# An antibody around R26 of a DUF1918 protein

An arginine on a loop of the target, a DUF1918 domain-containing protein from Pseudonocardiaceae, meets both chains of this antibody Fv. All structures and binding changes here come from computational prediction, with nothing measured at the bench.

Target: MASRTYRVTDAAGREVRAGDQVTSFRGEPATFLRVTRGTEYNGTARVLVRWQDGWEHDYYDRVFDLTVETVTDGGTTPTG

Starting Fv: VH: EVQLVESGGGLVQPGGSLKLSCAASGFTFSNHQIHWVRQASGKGLEWVGRIRSKANNYATAYAASMRGRLTISRDDSKNTAFLQMNSLKSDDTAMYYCVIETRLTLDQWGQGTLVTVSS VL: DIVMTQSPLSLSVTPGEPASISCRSSQSFVNNNGDTFLEWYLQKPGQSPQPLIYLESKRYSGVPDRFSGSGSGTDFTLKIIRVEAEDAGTYYCMQGAEVPFTFGQGTRLEIK

Co-folded model of the target and the binder:
Amino acid sequence: MASRTYRVTDAAGREVRAGDQVTSFRGEPATFLRVTRGTEYNGTARVLVRWQDGWEHDYYDRVFDLTVETVTDGGTTPTG
Amino acid sequence: EVQLVESGGGLVQPGGSLKLSCAASGFTFSNHQIHWVRQASGKGLEWVGRIRSKANNYATAYAASMRGRLTISRDDSKNTAFLQMNSLKSDDTAMYYCVIETRLTLDQWGQGTLVTVSS
Amino acid sequence: DIVMTQSPLSLSVTPGEPASISCRSSQSFVNNNGDTFLEWYLQKPGQSPQPLIYLESKRYSGVPDRFSGSGSGTDFTLKIIRVEAEDAGTYYCMQGAEVPFTFGQGTRLEIK
Repeated sequence: MASRTYRVTDAAGREVRAGDQVTSFRGEPATFLRVTRGTEYNGTARVLVRWQDGWEHDYYDRVFDLTVETVTDGGTTPTG
Repeated sequence: EVQLVESGGGLVQPGGSLKLSCAASGFTFSNHQIHWVRQASGKGLEWVGRIRSKANNYATAYAASMRGRLTISRDDSKNTAFLQMNSLKSDDTAMYYCVIETRLTLDQWGQGTLVTVSS
Repeated sequence: DIVMTQSPLSLSVTPGEPASISCRSSQSFVNNNGDTFLEWYLQKPGQSPQPLIYLESKRYSGVPDRFSGSGSGTDFTLKIIRVEAEDAGTYYCMQGAEVPFTFGQGTRLEIK
């Protein structure tokens, strides 16, 4: 895959990185691992988490109240 | 081994109160949401409410039919959840289950405790 | 509240034959969280409910592969390829996407 970078933020706008705790929409904590699908496919994103018992599974970002943005090299909007 | 034991059920008159307990062992109780689900004899399952973990400020939610009459609480130091029931009505007669949510699933169910509301 | 409606409410099946149980929701519940939080539970006679299916189609650990879940929009189905005597009991669907969580009214499966 191309070298895509993702920026992940929580509902308070704080950046979320690999290893950080996130909380499901039902209140159970998990460890954020990485983005598994960015928004480029259909406007939705998926994230991989590790549950307390070690089991890993991916979910849509909104299951954990996260927002995933794709960051490209250069990172600029076309304004000039 | 995960275990859940409900207690505190029994016979109570309409208008009365009961406090149900759910004692848990075999897992890290403090990280999990705790749900209560009830079932009247010969009837289906009805979600009653839940309490979130400390990480989510112990936030509660209740079924509309139960709002104002129930309080769900927990004591993580004792691995115990509680369901305080007030102003009981005959149609609250049911088996009450404590349920632990794991990985977005109602995973482990206790054996239930029977509440009978009868005059 | 999202109403979950099951059909049939009761069915009787010869051992080794297939069974199919339908669950319909009064509204879609996918769009708030992305994943479809549709779950299936079995309550065997005299026992507490046990999970069978989560996320619409994923089998819970230890559930035999003769059980499968599927769905689209507001319509969901639990299928059992070849019913066995131990499958007797009442099956419930549940949505876990929005509070209050709601169950279908149950489908009693009897073995002939």

HC and LC mark heavy- and light-chain residues, numbered sequentially along each chain; unprefixed residues are the target's. That arginine, R26, forms salt bridges with HC E101 and LC E39. Each variant is compared with the reference, the best design so far.

## The light-chain loops and the tip of CDR-H3

The first variant combines LC D35P and LC F101W. LC D35, in CDR-L1, makes a salt bridge with R46, hydrogen-bonds to the Y60 backbone and lies against Y59, Y60 and V63; LC F101 rests on R26. The pair is expected to hurt, and the antibody can no longer be placed reliably. Proline removes the charge and tryptophan may crowd R26, but their effects cannot be separated.

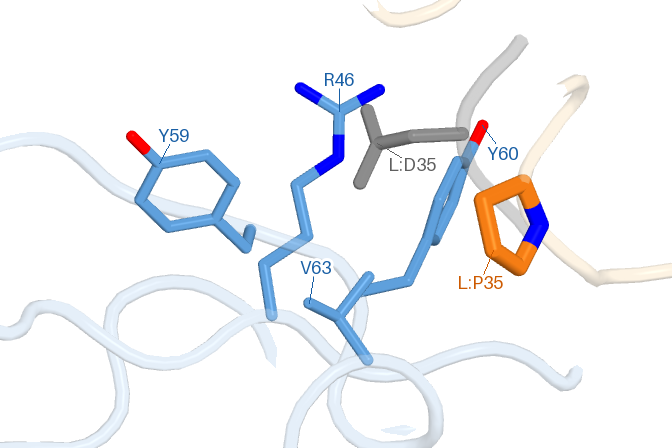
LC D35P beside R46, Y59, Y60 and V63, with the old side chain gray, the new one orange and target residues blue. Dashes in these pictures mark polar contacts in a single prediction; the text goes by what most predictions agree on, which may be fewer bonds.

LC A97T alters a CDR-L3 alanine that only grazes F25 and R26. It scores about level with the reference. The threonine finds no lasting contact, so its hydroxyl seems to have little to offer here.

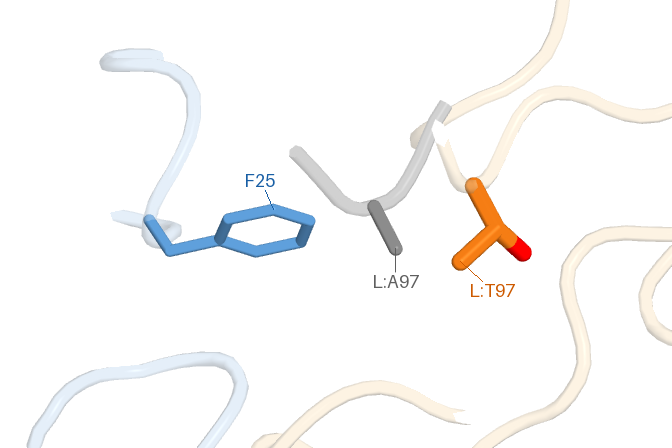
LC A97T near F25.

HC L104Y replaces a CDR-H3 leucine that sits among R26, W51 and Y59, its backbone hydrogen-bonded to R26. The modelled interface deteriorates sharply, leaving no dependable pose. Probably the space that accepts leucine cannot take a longer, rigid ring with a polar tip.

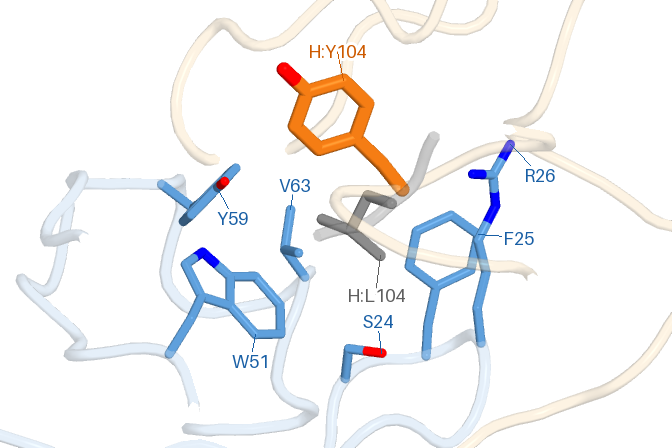
HC L104Y laid onto the earlier pose, among S24, F25, R26, W51, Y59 and V63.

Next come LC N33S and LC D35W, changing an asparagine that touches F25 and the aspartate paired with R46. This variant scores below the reference, and its placement is uncertain. Both variants lacking LC D35 fare poorly, which suggests its salt bridge matters, though each carries a second swap.

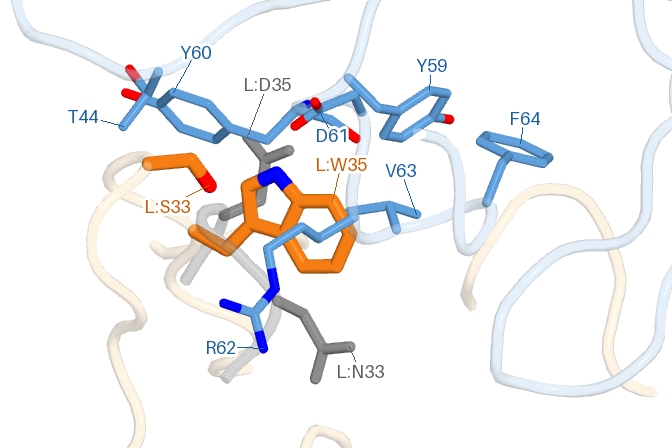
LC D35W and LC N33S laid onto the earlier pose, near T44 and the stretch from Y59 to F64.

HC T105R and LC G34V change two residues at the margin: the threonine brushes R26, the glycine Y60. Together they are expected to help greatly, and both enter the reference. The new contacts are faint, HC R105 with R26 and W55, LC V34 with F25, Y60 and V63. Elsewhere HC H32 meets E28, while CDR-H2 loses packing on G27 and HC Q33 its hydrogen bond to R26. These shifts hardly explain so large a gain, and neither swap can yet be credited.

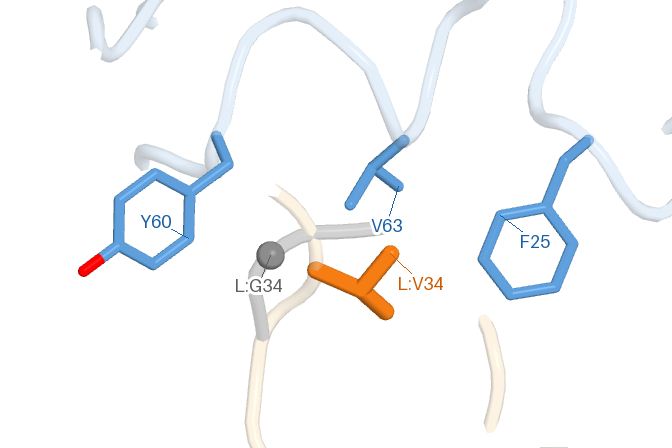
LC G34V beside F25, Y60 and V63.

## Around the loop that carries R26

HC N31A trims a CDR-H1 asparagine that now lies against P29. The result falls below the reference. Alanine keeps that contact and neighbouring residues gain hydrogen bonds, while LC Y54 comes off W55; the cause of the decline is unclear.

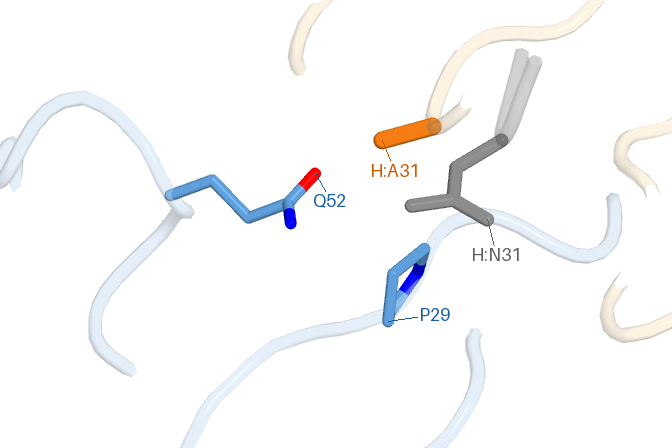
HC N31A with P29 and Q52.

LC F37N puts a small amide in place of a ring that leans on F25. The swap is expected to hurt badly, and no trustworthy pose emerges. F25 likely needs a broad nonpolar partner, which asparagine cannot supply.

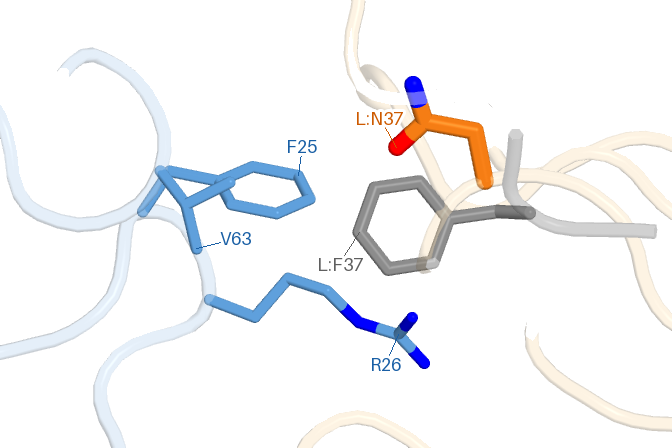
LC F37N facing F25, R26 and V63.

In CDR-H2, HC N56F replaces an asparagine that in this reference only skims R26 and G27. The modelled interface is essentially unchanged in quality, so the asparagine stays. The ring does spread over F25, R26 and G27, but LC N33 loses contact with R62, perhaps cancelling any benefit.

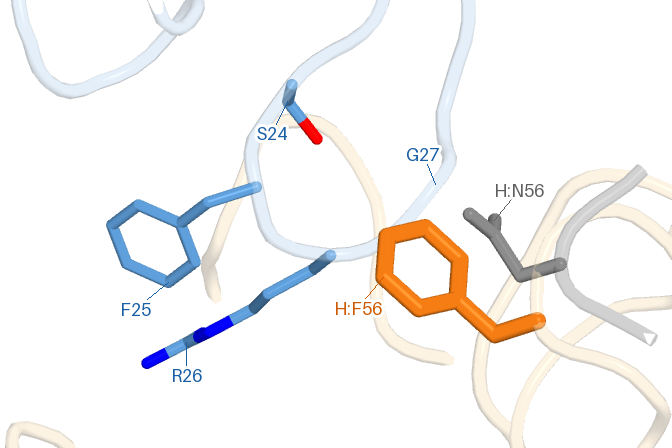
HC N56F alongside S24, F25, R26 and G27.

HC Q33F exchanges a CDR-H1 glutamine that rests against R26. The modelled interface improves, making this the new reference. Phenylalanine covers R26, G27 and E28, and HC R52 gains a hydrogen bond to the R26 backbone. Since G27 has no side chain, it plausibly offers exposed backbone on which a flat ring can lie.

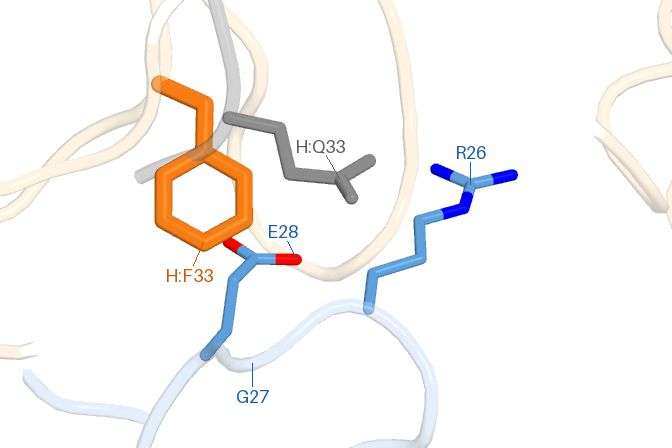
HC Q33F against R26, G27 and E28.

The next variant pairs HC F33L, at that same ring, with LC Y54R, at a framework tyrosine just reaching H57. It scores far below the reference. Leucine still touches all three target residues and arginine grazes W55 and H57, but hydrogen bonds from HC N56 to G27 and HC L104 to E28 disappear, as does LC L55's contact with Y59. Either swap could be unsettling the fit.

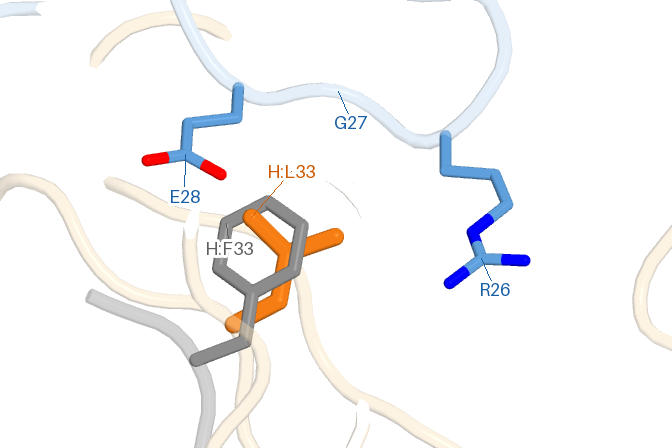
HC F33L with R26, G27 and E28.

## The light chain along Y59 to V63

LC V34L lengthens a side chain in light contact with Y60, R62 and V63. It makes no appreciable difference, and valine is retained. Leucine settles against V63, suggesting room for either aliphatic residue.

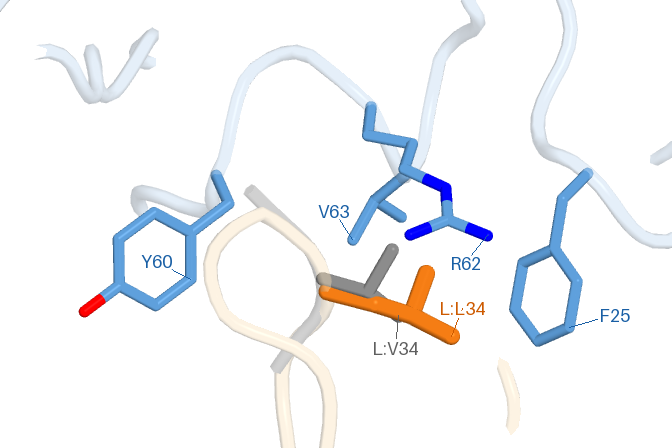
LC V34L near F25, Y60, R62 and V63.

LC L55D changes the CDR-L2 leucine lying on Y59. Here the modelled interface deteriorates severely. Aspartate scarcely reaches the ring, and LC K58 ends up near the like-charged R46. The likely cost is trading nonpolar cover for a carboxylate that prefers water.

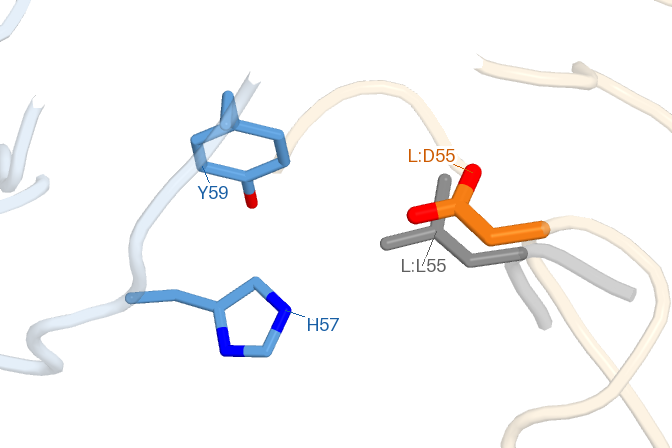
LC L55D beside H57 and Y59.

## CDR-H3 and the loops flanking it

HC E101D shortens by one methylene the glutamate that salt-bridges R26 and lies against both R26 and E28. The swap is expected to hurt considerably. The salt bridge survives, but packing on R26 goes, along with the backbone hydrogen bonds from HC R103 and HC L104 to E28. Reach apparently matters as well as charge: the shorter acid may pull the loop out of position.

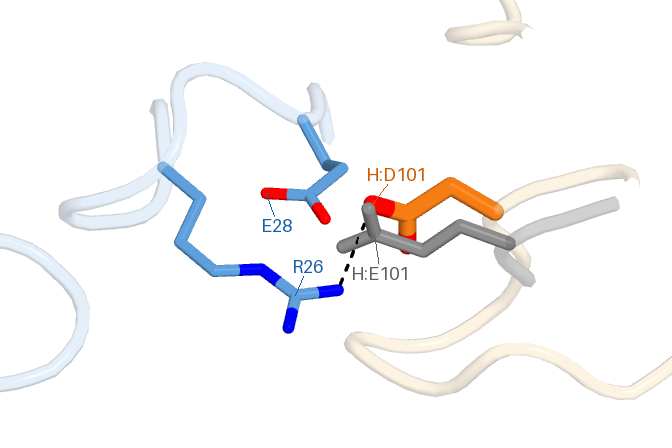
HC E101D with R26 and E28.

LC N32G removes a side chain from a position only marginally in touch with T44. The variant ties with the reference, roughly, and is not adopted. Glycine stays at the fringe, near T44 and Y60, so the amide probably contributes little.

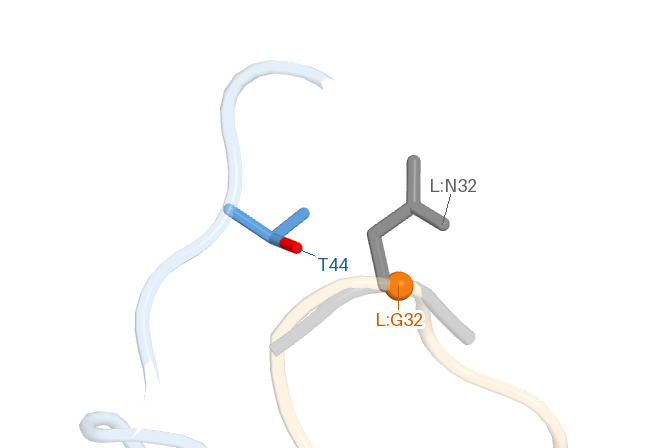
LC N32G near T44.

HC F33V puts a short, branched residue where the ring spans R26, G27 and E28. It scores below the reference. Valine reaches only G27, consistent with this stretch favouring a wide, flat partner.

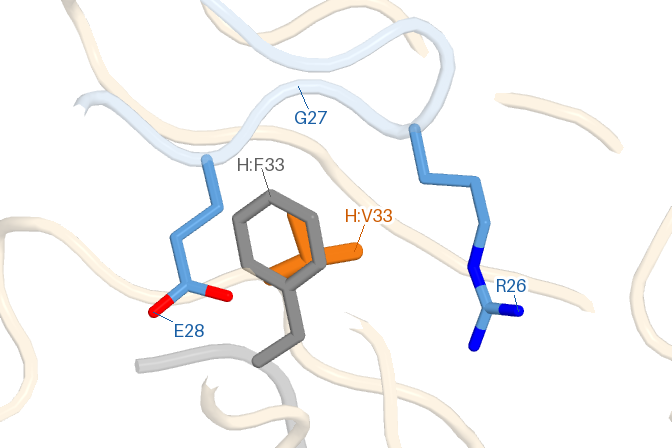
HC F33V opposite R26, G27 and E28.

HC R103H replaces an arginine that lies on W51 and W55, salt-bridges D53 and hydrogen-bonds to E28 through its backbone. This variant scores above the reference and takes its place. Histidine keeps the backbone bond and both tryptophan contacts, and exchanges the salt bridge for hydrogen bonds to E28 and D53; HC R105 also settles onto W55. A compact polar ring seems to suit this mixture of acids and aromatics.

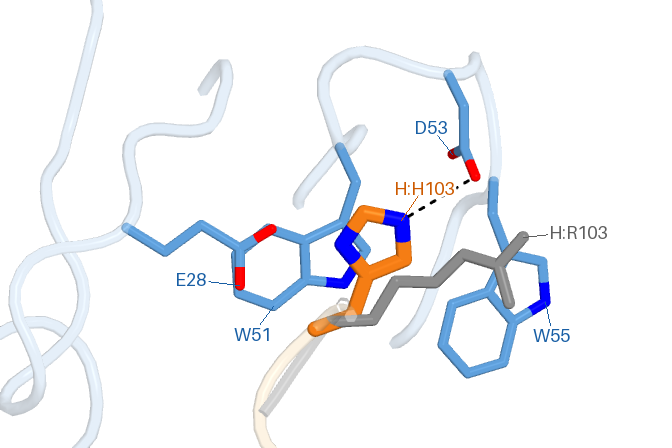
HC R103H among E28, W51, D53 and W55.

LC V34G restores the original glycine where valine now presses on R62. The modelled interface deteriorates. Glycine merely brushes Y60, and neighbouring LC N33 loses both its packing and its backbone hydrogen bond with R62. Valine thus contributes in its own right, possibly by steadying CDR-L1, whereas HC T105R remains untested alone.

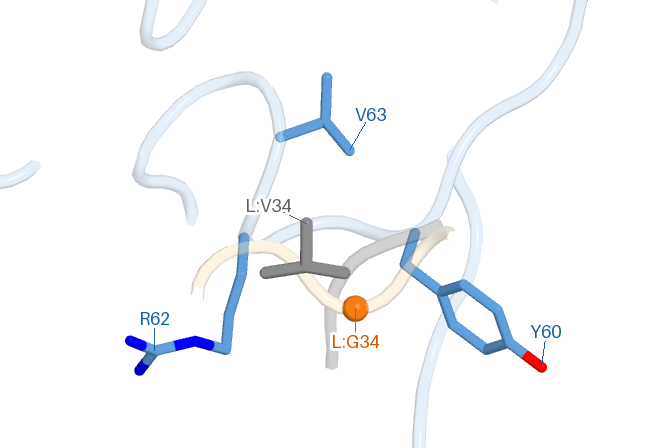
LC V34G beside Y60, R62 and V63.

## The interface as a whole

The best design carries HC Q33F, HC R103H, HC T105R and LC G34V. It scores far above the start, with a confidently predicted interface.

Final Fv: VH: EVQLVESGGGLVQPGGSLKLSCAASGFTFSNHFIHWVRQASGKGLEWVGRIRSKANNYATAYAASMRGRLTISRDDSKNTAFLQMNSLKSDDTAMYYCVIETHLRLDQWGQGTLVTVSS VL: DIVMTQSPLSLSVTPGEPASISCRSSQSFVNNNVDTFLEWYLQKPGQSPQPLIYLESKRYSGVPDRFSGSGSGTDFTLKIIRVEAEDAGTYYCMQGAEVPFTFGQGTRLEIK

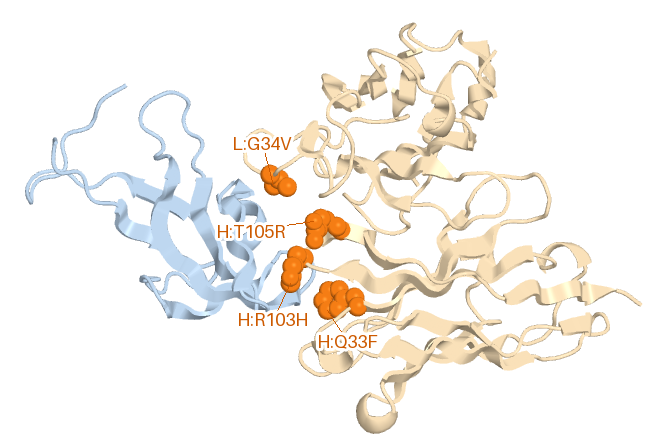
The final complex, target pale blue and binder pale orange, with side chains that differ from the start as orange spheres.

The predictions favour a binder that encloses R26, with a full-length glutamate at HC 101, leucine at HC 104 and a flat aromatic at HC 33 extending across G27 to E28. Histidine at HC 103 suits the patch of E28, D53, W51 and W55. On the light chain they favour nonpolar cover, LC F37 on F25 and LC L55 on Y59, with valine or leucine at LC 34 and probably aspartate at LC 35 facing R46. HC N31 is also worth keeping, while LC 32, LC 97 and HC 56 tolerate the swaps tried without benefit.

They disfavour polar replacements at LC 37 and LC 55, tyrosine's bulk at HC 104, and shorter side chains at HC 33, HC 101 or LC 34, even when, as at HC 101, the charge is preserved.